# Designing a minibinder against a Flavobacterium DUF3592 protein

The target is a DUF3592 domain-containing protein from Flavobacterium.

Target sequence: MTRTEKILGTLFCLTMVFFIYLSNRDESKNNEMINKSKFTTIAKVYEIKSGKTYTYARFYFFFNQEKYYSGDYVSNDMRKTINRYYRVDLSSVDPKYSKIHLDQEVTDSIEIVKAGFKYK

Starting binder: DEKREILKEAMSKGTEIMSKLIAVRAAKAAVRARGGAKLVPDLLHLLDMAHHELKEQLKKQLLINIYVVFHL

Structure prediction before any mutation:
Amino acid sequence: MTRTEKILGTLFCLTMVFFIYLSNRDESKNNEMINKSKFTTIAKVYEIKSGKTYTYARFYFFFNQEKYYSGDYVSNDMRKTINRYYRVDLSSVDPKYSKIHLDQEVTDSIEIVKAGFKYK
Amino acid sequence: DEKREILKEAMSKGTEIMSKLIAVRAAKAAVRARGGAKLVPDLLHLLDMAHHELKEQLKKQLLINIYVVFHL
Repeated sequence: MTRTEKILGTLFCLTMVFFIYLSNRDESKNNEMINKSKFTTIAKVYEIKSGKTYTYARFYFFFNQEKYYSGDYVSNDMRKTINRYYRVDLSSVDPKYSKIHLDQEVTDSIEIVKAGFKYK
Repeated sequence: DEKREILKEAMSKGTEIMSKLIAVRAAKAAVRARGGAKLVPDLLHLLDMAHHELKEQLKKQLLINIYVVFHL
């Protein structure tokens, strides 16, 4: 390859790195929004979706008596989380920004009912 | 000359992935701006999964492009 082609190829690789950086920055915005106006409640995991390179947990929670659905990427062994309850942090300004804590299971039925679930 | 064709193909694949990332990021922003997480939660989840998959594809393609440019 010519020197010009190597320079152009290198600039293209840097452009690709920039796009990866932008995508990672989009993920960091979720944490920033939560931390500005943090509210902690309980979410129920209701589905685990698997892709080629990831596992995605779907969960819902209640805020101001409204139901919100969200999701997060999890390790491959998280199928046991289905129909269980976990702590979730969310933005009280915009509850679409949320983060579930799958290491913090909630089993207290009083807390679950207070969070808005019909717990059995 | 073979190396030029390989570089051209690698850059074309990288461009395709980046174009899809632009589209998905724009779609996610539009859905969020209209309150879509509350009204159409499955759409936002689908776009999140597509975005993650495209990012992983771009990481893999970056390694290919680095190899092609520097000959490992």

Every structure and effect described here is computed rather than measured, with each outcome reflecting how a predicted interface is rated.

## Candidate 1

Problem: What does Ala10Ser + Lys28Arg + Val40Phe do to the starting binder?

Solution: Predicted affinity is about unchanged, and the start remains the running best. In binder helix 1, Ser10 and Arg28 only graze target Phe12 and Asp26, respectively. In the loop, Phe40 finds no lasting partner, just like the valine before it.

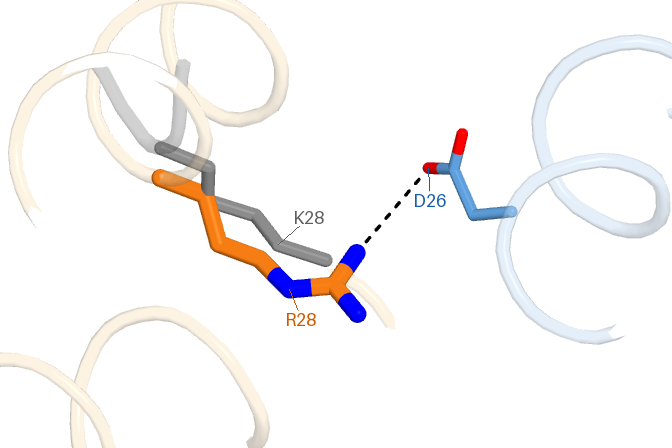
Lys28Arg is shown near target Asp26, with the old side chain gray, the new one orange and target residues blue. Only one of the repeated predictions is pictured each time, with dashes for its possible hydrogen bonds; the description keeps to bonds found in a majority of the models.

## Candidate 2

Problem: How does Met49Ile + Lys59Gln, in helix 2, fare?

Solution: The pair is predicted to be neutral and is not kept. Ile49 still rests on target Tyr54 and Tyr56, adding a backbone hydrogen bond to Tyr73, while Gln59 takes over the lysine's contact with target Ile20.

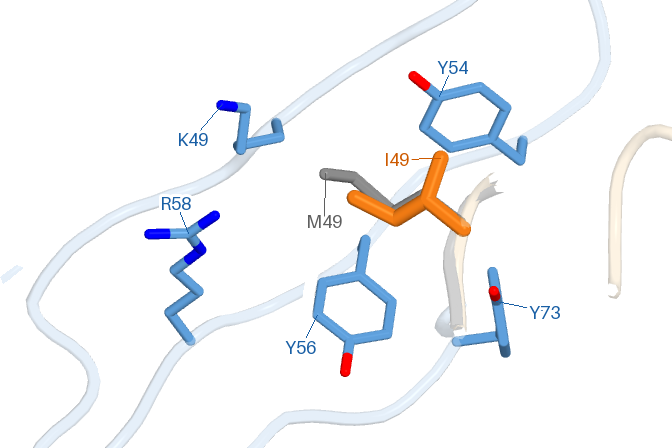
Met49Ile is shown with target Tyr54, Tyr56 and Tyr73.

## Candidate 3

Problem: What follows from Asp48Asn + Lys55Tyr + Gln61Pro, all in helix 2?

Solution: Predicted affinity falls, so the start stays. Position 48 loses its hydrogen bond to target Tyr56, and position 55 trades a salt bridge with target Glu27 for packing on Ile20. Pro61 retains little of the contact with target Met16 and may distort its own helix. Any of these could be responsible.

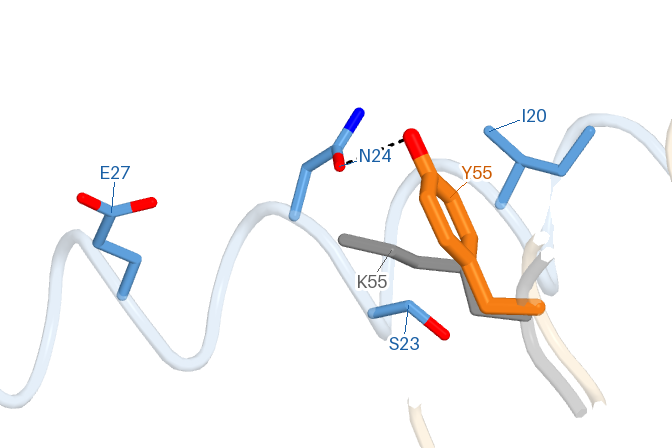
Lys55Tyr is shown with target Ile20, Ser23, Asn24 and Glu27.

## Candidate 4

Problem: Where does Arg4Leu + Gly35Ile + Asp42Gly leave the binder?

Solution: It stays about level in predicted affinity, and nothing is carried forward. Position 4 loses its salt bridge to target Glu5, and position 42 its bridge to target Arg58, while loop residue 35 stays out of steady contact. Such charge pairs may be worth little because water competes for them.

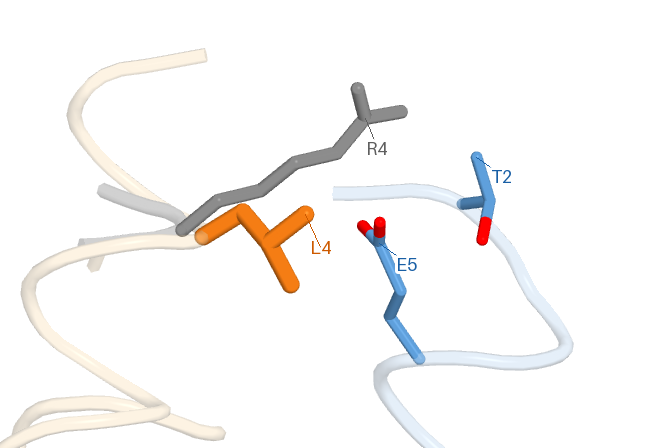
Arg4Leu is shown with target Thr2 and Glu5.

## Candidate 5

Problem: What should we expect of Lys38Asn + His45Glu?

Solution: The prediction is neutral, leaving the running best as it is. Loop residue 38 lets go of target Glu66 and Tyr68. In helix 2, His45 lies against target Tyr56, Arg58 and Ser70, whereas Glu45 hydrogen-bonds to Tyr56 and pairs with Arg58 in place of binder Asp42. Gains and losses may cancel.

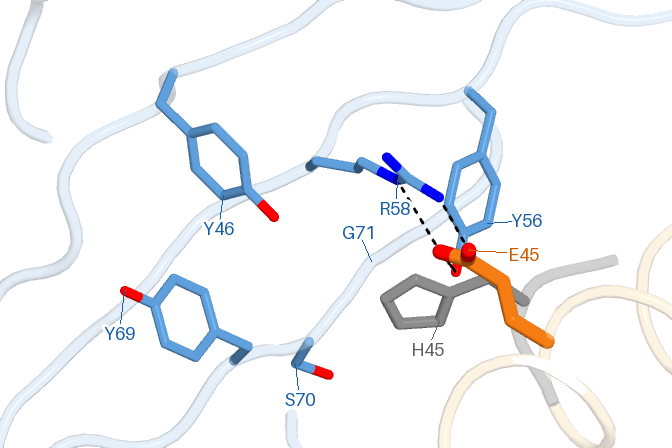
His45Glu is shown with target Tyr56, Arg58 and Ser70.

## Candidate 6

Problem: Does His51Tyr + Asn65Asp, in helix 2, make a difference?

Solution: Predicted affinity holds steady, and neither mutation is kept. Tyr51 covers target Ser23 and Asp26 as histidine does, with its hydrogen bond shifting from the serine to the aspartate. Asp65, shaped much like asparagine, stays against target Met16.

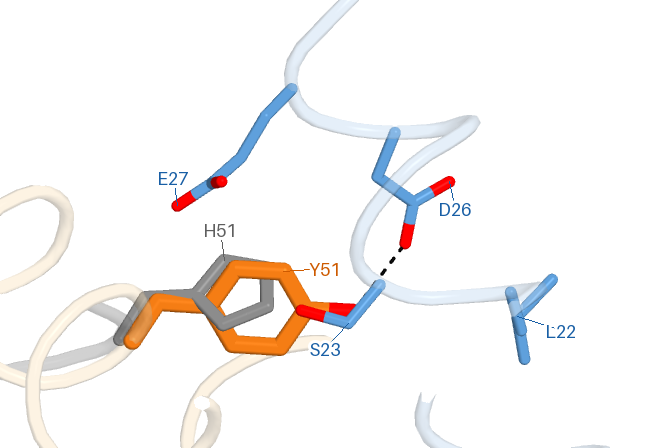
His51Tyr is shown with target Ser23 and Asp26.

## Candidate 7

Problem: What is the effect of Arg4Asp + Pro41Leu?

Solution: It is predicted to be neutral, so the start stands. Leu41 inherits the proline's contact with target Tyr69. Asp4 replaces a salt bridge to target Glu5 with a like-charge encounter, which suggests that this end of helix 1 contributes little.

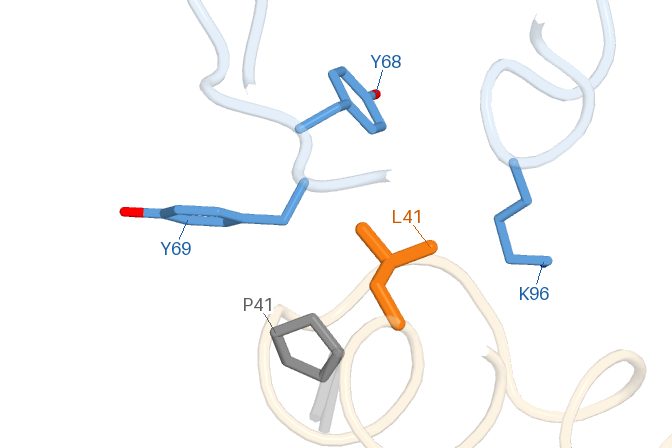
Pro41Leu is shown with target Tyr68, Tyr69 and Lys96.

## Candidate 8

Problem: How does the binder respond to Glu53Asp + Gln61Arg + Leu62Asn in helix 2?

Solution: Predicted affinity falls sharply, and the candidate is dropped. The binder can no longer be placed reliably, so only the old contacts offer clues. Leu62 sits on target Cys13, Met16 and Val17, a greasy patch that probably suits asparagine poorly. However, Gln61 also touches target Met16 and Glu53 hydrogen-bonds to target Thr53, so the cause is unresolved.

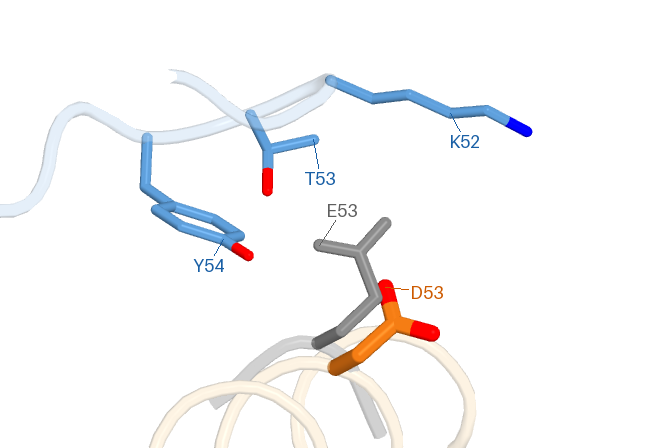
Glu53Asp, overlaid on the earlier design's pose, is shown with target Lys52, Thr53 and Tyr54.

## Candidate 9

Problem: What comes of Leu21Gln + Glu56Asp, one mutation in each helix?

Solution: Predicted affinity hardly moves, and the start is retained. Both positions look peripheral. Residue 21 brushes target Ser23 before and after, now brushing Phe19 too, and residue 56 loses only a glancing contact with target Thr53.

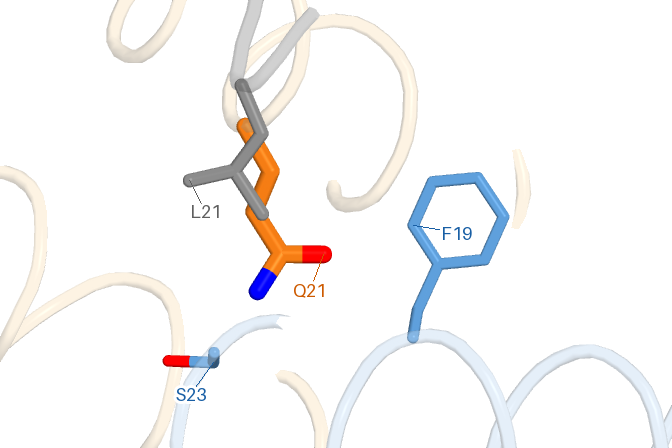
Leu21Gln is shown with target Phe19 and Ser23.

## Candidate 10

Problem: How does Met18Gln + Leu21Ile, in helix 1, compare with the running best?

Solution: The two are about equal in predicted affinity, so nothing is adopted. Gln18 keeps target Phe12 and Phe19, loses Met16 and turns packing on Thr15 into a hydrogen bond. Ile21 settles against target Phe19, perhaps compensating.

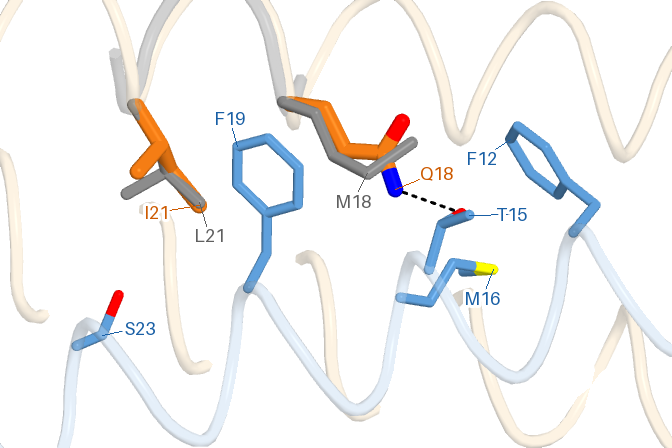
Met18Gln + Leu21Ile is shown with target Phe12, Thr15, Met16 and Phe19.

## Candidate 11

Problem: What does His45Ala + Met49Ile + Lys59Gln do in helix 2?

Solution: Predicted affinity rises, and this becomes the running best. Ala45 gives up target Ser70 but stays on Tyr56 and Arg58. Ile49 keeps target Tyr54 and Tyr56 while adding Lys49 and a backbone hydrogen bond to Tyr73, and Gln59 remains on target Ile20.

Only His45Ala separates this from the neutral candidate 2, so alanine makes the difference in this background. A smaller side chain may let the helix sit closer to the target's strands, consistent with a new backbone hydrogen bond from binder Pro41 to target Arg58.

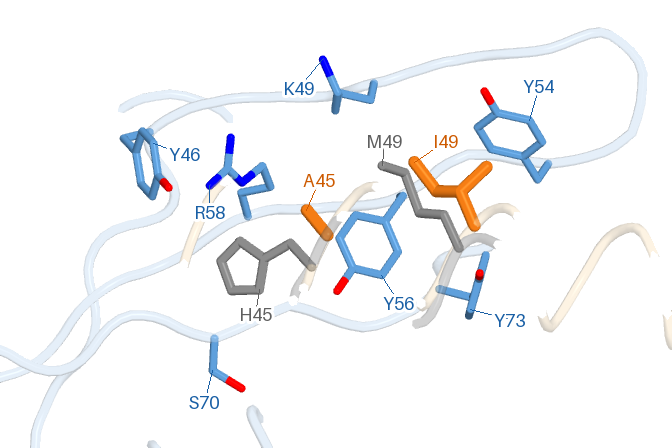
His45Ala + Met49Ile is shown with target Lys49, Tyr54, Tyr56 and Arg58.

## Candidate 12

Problem: What happens when Ala45His + Ile49Met restores two original residues?

Solution: The reversal is predicted to be deleterious, and candidate 11 stays. His45 still meets target Tyr56 and Arg58, but the bond from binder Pro41 to that arginine disappears, and Met49 holds only target Tyr54. Since Gln59 remains, it appears insufficient for the earlier gain.

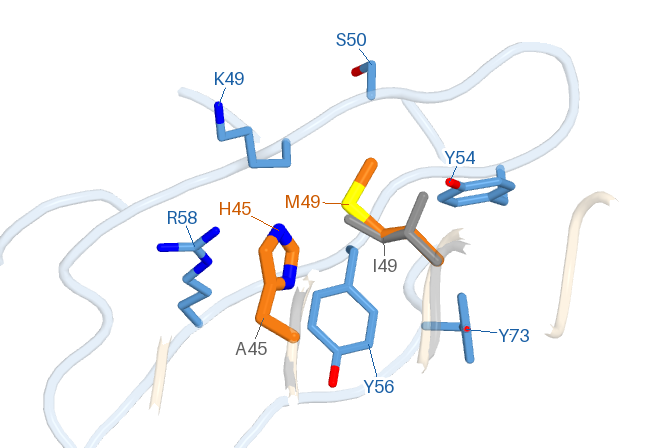
Ala45His + Ile49Met is shown with target Tyr54, Tyr56, Arg58 and Tyr73.

## Candidate 13

Problem: Which way, if any, does Met11Trp + Asp42Leu move the prediction?

Solution: Predicted affinity falls, and both mutations are discarded. In helix 1, Trp11 spreads from target Phe12 onto Leu8 and Gly9, while Leu42 in helix 2 forfeits the salt bridge to target Arg58. Candidates 4 and 5 tolerate losing that bridge, so tryptophan's bulk, the leucine itself or the changed background may matter here.

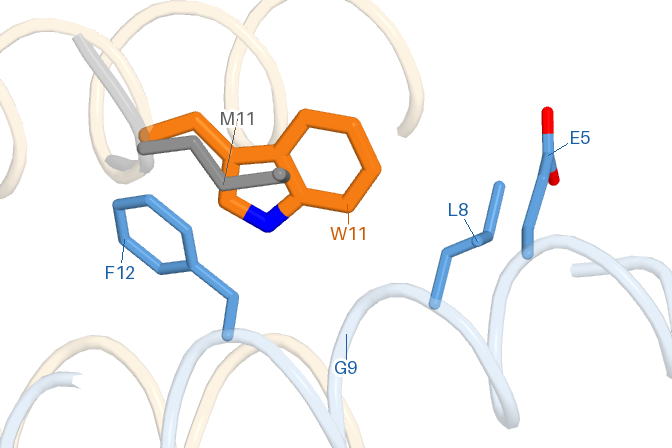
Met11Trp is shown with target Leu8, Gly9 and Phe12.

## Candidate 14

Problem: What does Leu44Asp + Asp48Lys + His51Gln bring to helix 2?

Solution: It is predicted to be strongly deleterious and is not kept. Lys48 pairs with target Asp72 but loses the hydrogen bonds to Tyr56 and Tyr73. Gln51 touches target Ser23 without histidine's hydrogen bond. Leu44 has no steady target partner, so a charge there might instead unsettle the binder's own fold.

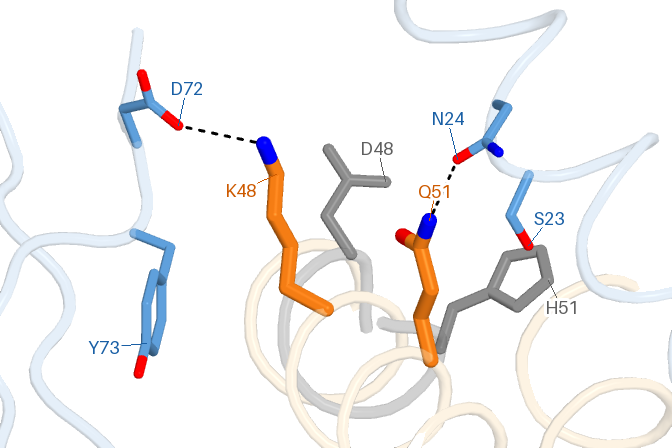
Asp48Lys + His51Gln is shown with target Ser23, Asp72 and Tyr73, with the old binder overlaid on the new pose.

## Candidate 15

Problem: How does Met18Arg + Gln61Glu + Phe70Pro fare?

Solution: Predicted affinity falls steeply, leaving candidate 11 in place. No dependable binding arrangement emerges. In the running best, Met18 nestles among target Phe12, Thr15, Met16 and Phe19, Gln61 meets target Met16, and Phe70 meets target Thr10. Charges on this largely nonpolar surface could be costly, as could a proline near the end of helix 2.

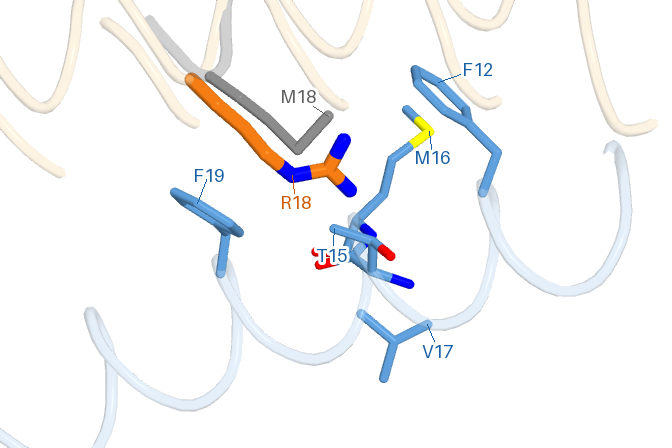
Met18Arg, overlaid on the earlier design's pose, is shown with target Phe12, Thr15, Met16 and Phe19.

## Candidate 16

Problem: What results from Arg25Phe + Glu53Tyr + Lys55Gln?

Solution: The set is predicted to be deleterious and is left behind. In helix 1, Phe25 exchanges packing on target Leu22 and a salt bridge to Asp26 for contact with Ser23. In helix 2, Tyr53 leaves target Tyr54, while Gln55 keeps a hydrogen bond to target Asn24 and adds one to Ser23. Their separate effects are unknown.

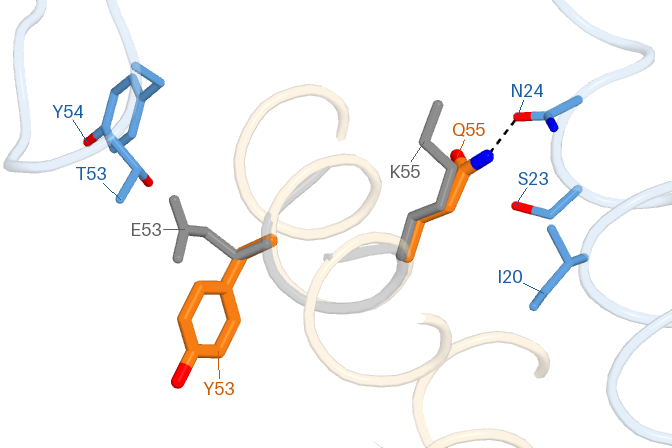
Glu53Tyr + Lys55Gln is shown with target Ser23, Asn24, Thr53 and Tyr54.

## Candidate 17

Problem: What about Arg25Tyr + Arg32Phe + Gln61Ile?

Solution: Predicted affinity falls, so the running best is unchanged. Phe32 in helix 1 extends from target Lys96 to Tyr97, and Ile61 stays on target Met16. Tyr25, though, only skims target Asp26, and the added packing may not repay the lost salt bridge.

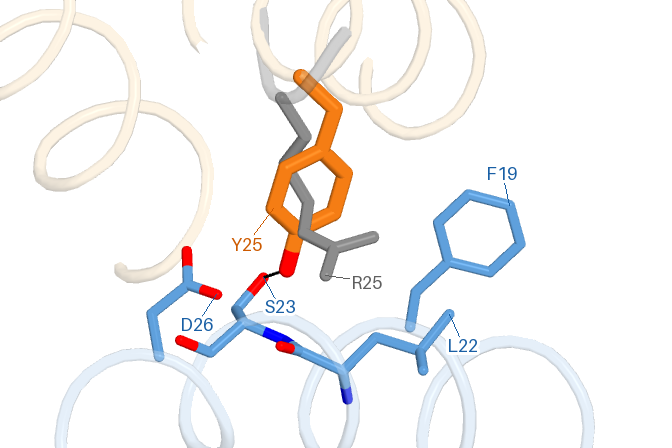
Arg25Tyr is shown with target Leu22, Ser23 and Asp26.

## Candidate 18

Problem: How does the binder take Arg25His + Asp42Asn + Asp48Glu?

Solution: These mutations are predicted to be deleterious together, and none is kept. His25 and Asn42 lose the salt bridges to target Asp26 and Arg58, respectively. Glu48 preserves the charge but not the hydrogen bond to target Tyr56, suggesting that side-chain length matters there.

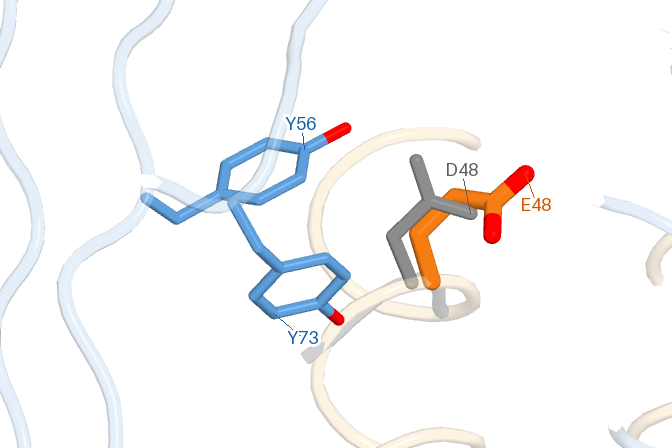
Asp48Glu is shown with target Tyr56 and Tyr73.

## Candidate 19

Problem: What is the effect of Arg32Glu + His51Gln?

Solution: The pair is predicted to be beneficial and joins the running best. Position 51 moves its hydrogen bond from target Ser23 to Asp26. Nearby, binder His52 gains a hydrogen bond and binder Lys55 a salt bridge, both to target Glu27. Glu32 touches target Lys96 less than arginine does, but may relieve repulsion between positive charges. Neither mutation is tested alone, so the credit belongs to the pair.

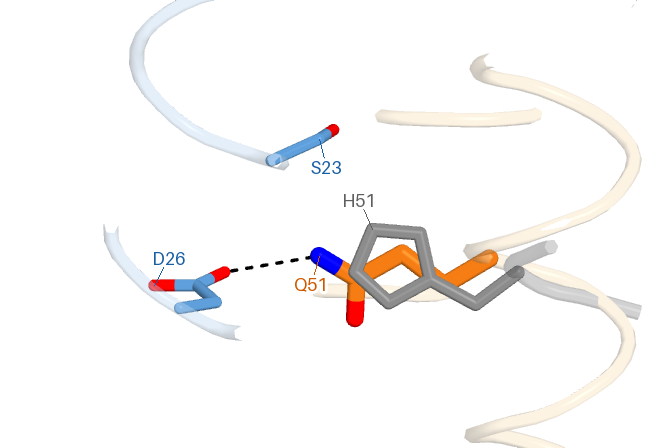
His51Gln is shown with target Ser23 and Asp26.

## What this target wants from a binder

Candidate 19 is the best design overall, with predicted affinity far above the start. It carries Arg32Glu + His45Ala + Met49Ile + His51Gln + Lys59Gln.

Final binder: DEKREILKEAMSKGTEIMSKLIAVRAAKAAVEARGGAKLVPDLLALLDIAQHELKEQLQKQLLINIYVVFHL

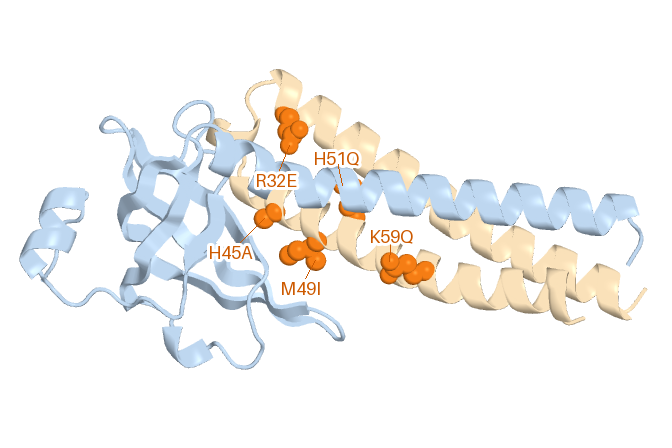
The final complex is shown with the target pale blue, the binder pale orange and side chains that differ from the start as orange spheres.

Along the target helix from Phe12 to Ile20, the predictions favor largely nonpolar cover, supplied by binder Met11, Met18, Ile22, Leu58 and Leu62. Glutamine is tolerated at 18 alongside Ile21. At the polar end of that helix, they favor binder Arg25 and Gln51 facing target Asp26, and binder His52 and Lys55 facing target Glu27.

Against the target's strands, the clearest preference is for a small alanine at binder position 45, accompanied by Ile49 on target Tyr54 and Tyr56. Aspartate appears to suit position 48, where every replacement loses the hydrogen bond to target Tyr56. Binder positions 4 and 38 look permissive.

The predictions disfavor candidates that replace binder Arg25, Asp48, Lys55 or Gln61, put charges at 18 or 61 or asparagine at 62, or add proline to helix 2. Each warning rests on combined mutations, so the individual costs remain uncertain.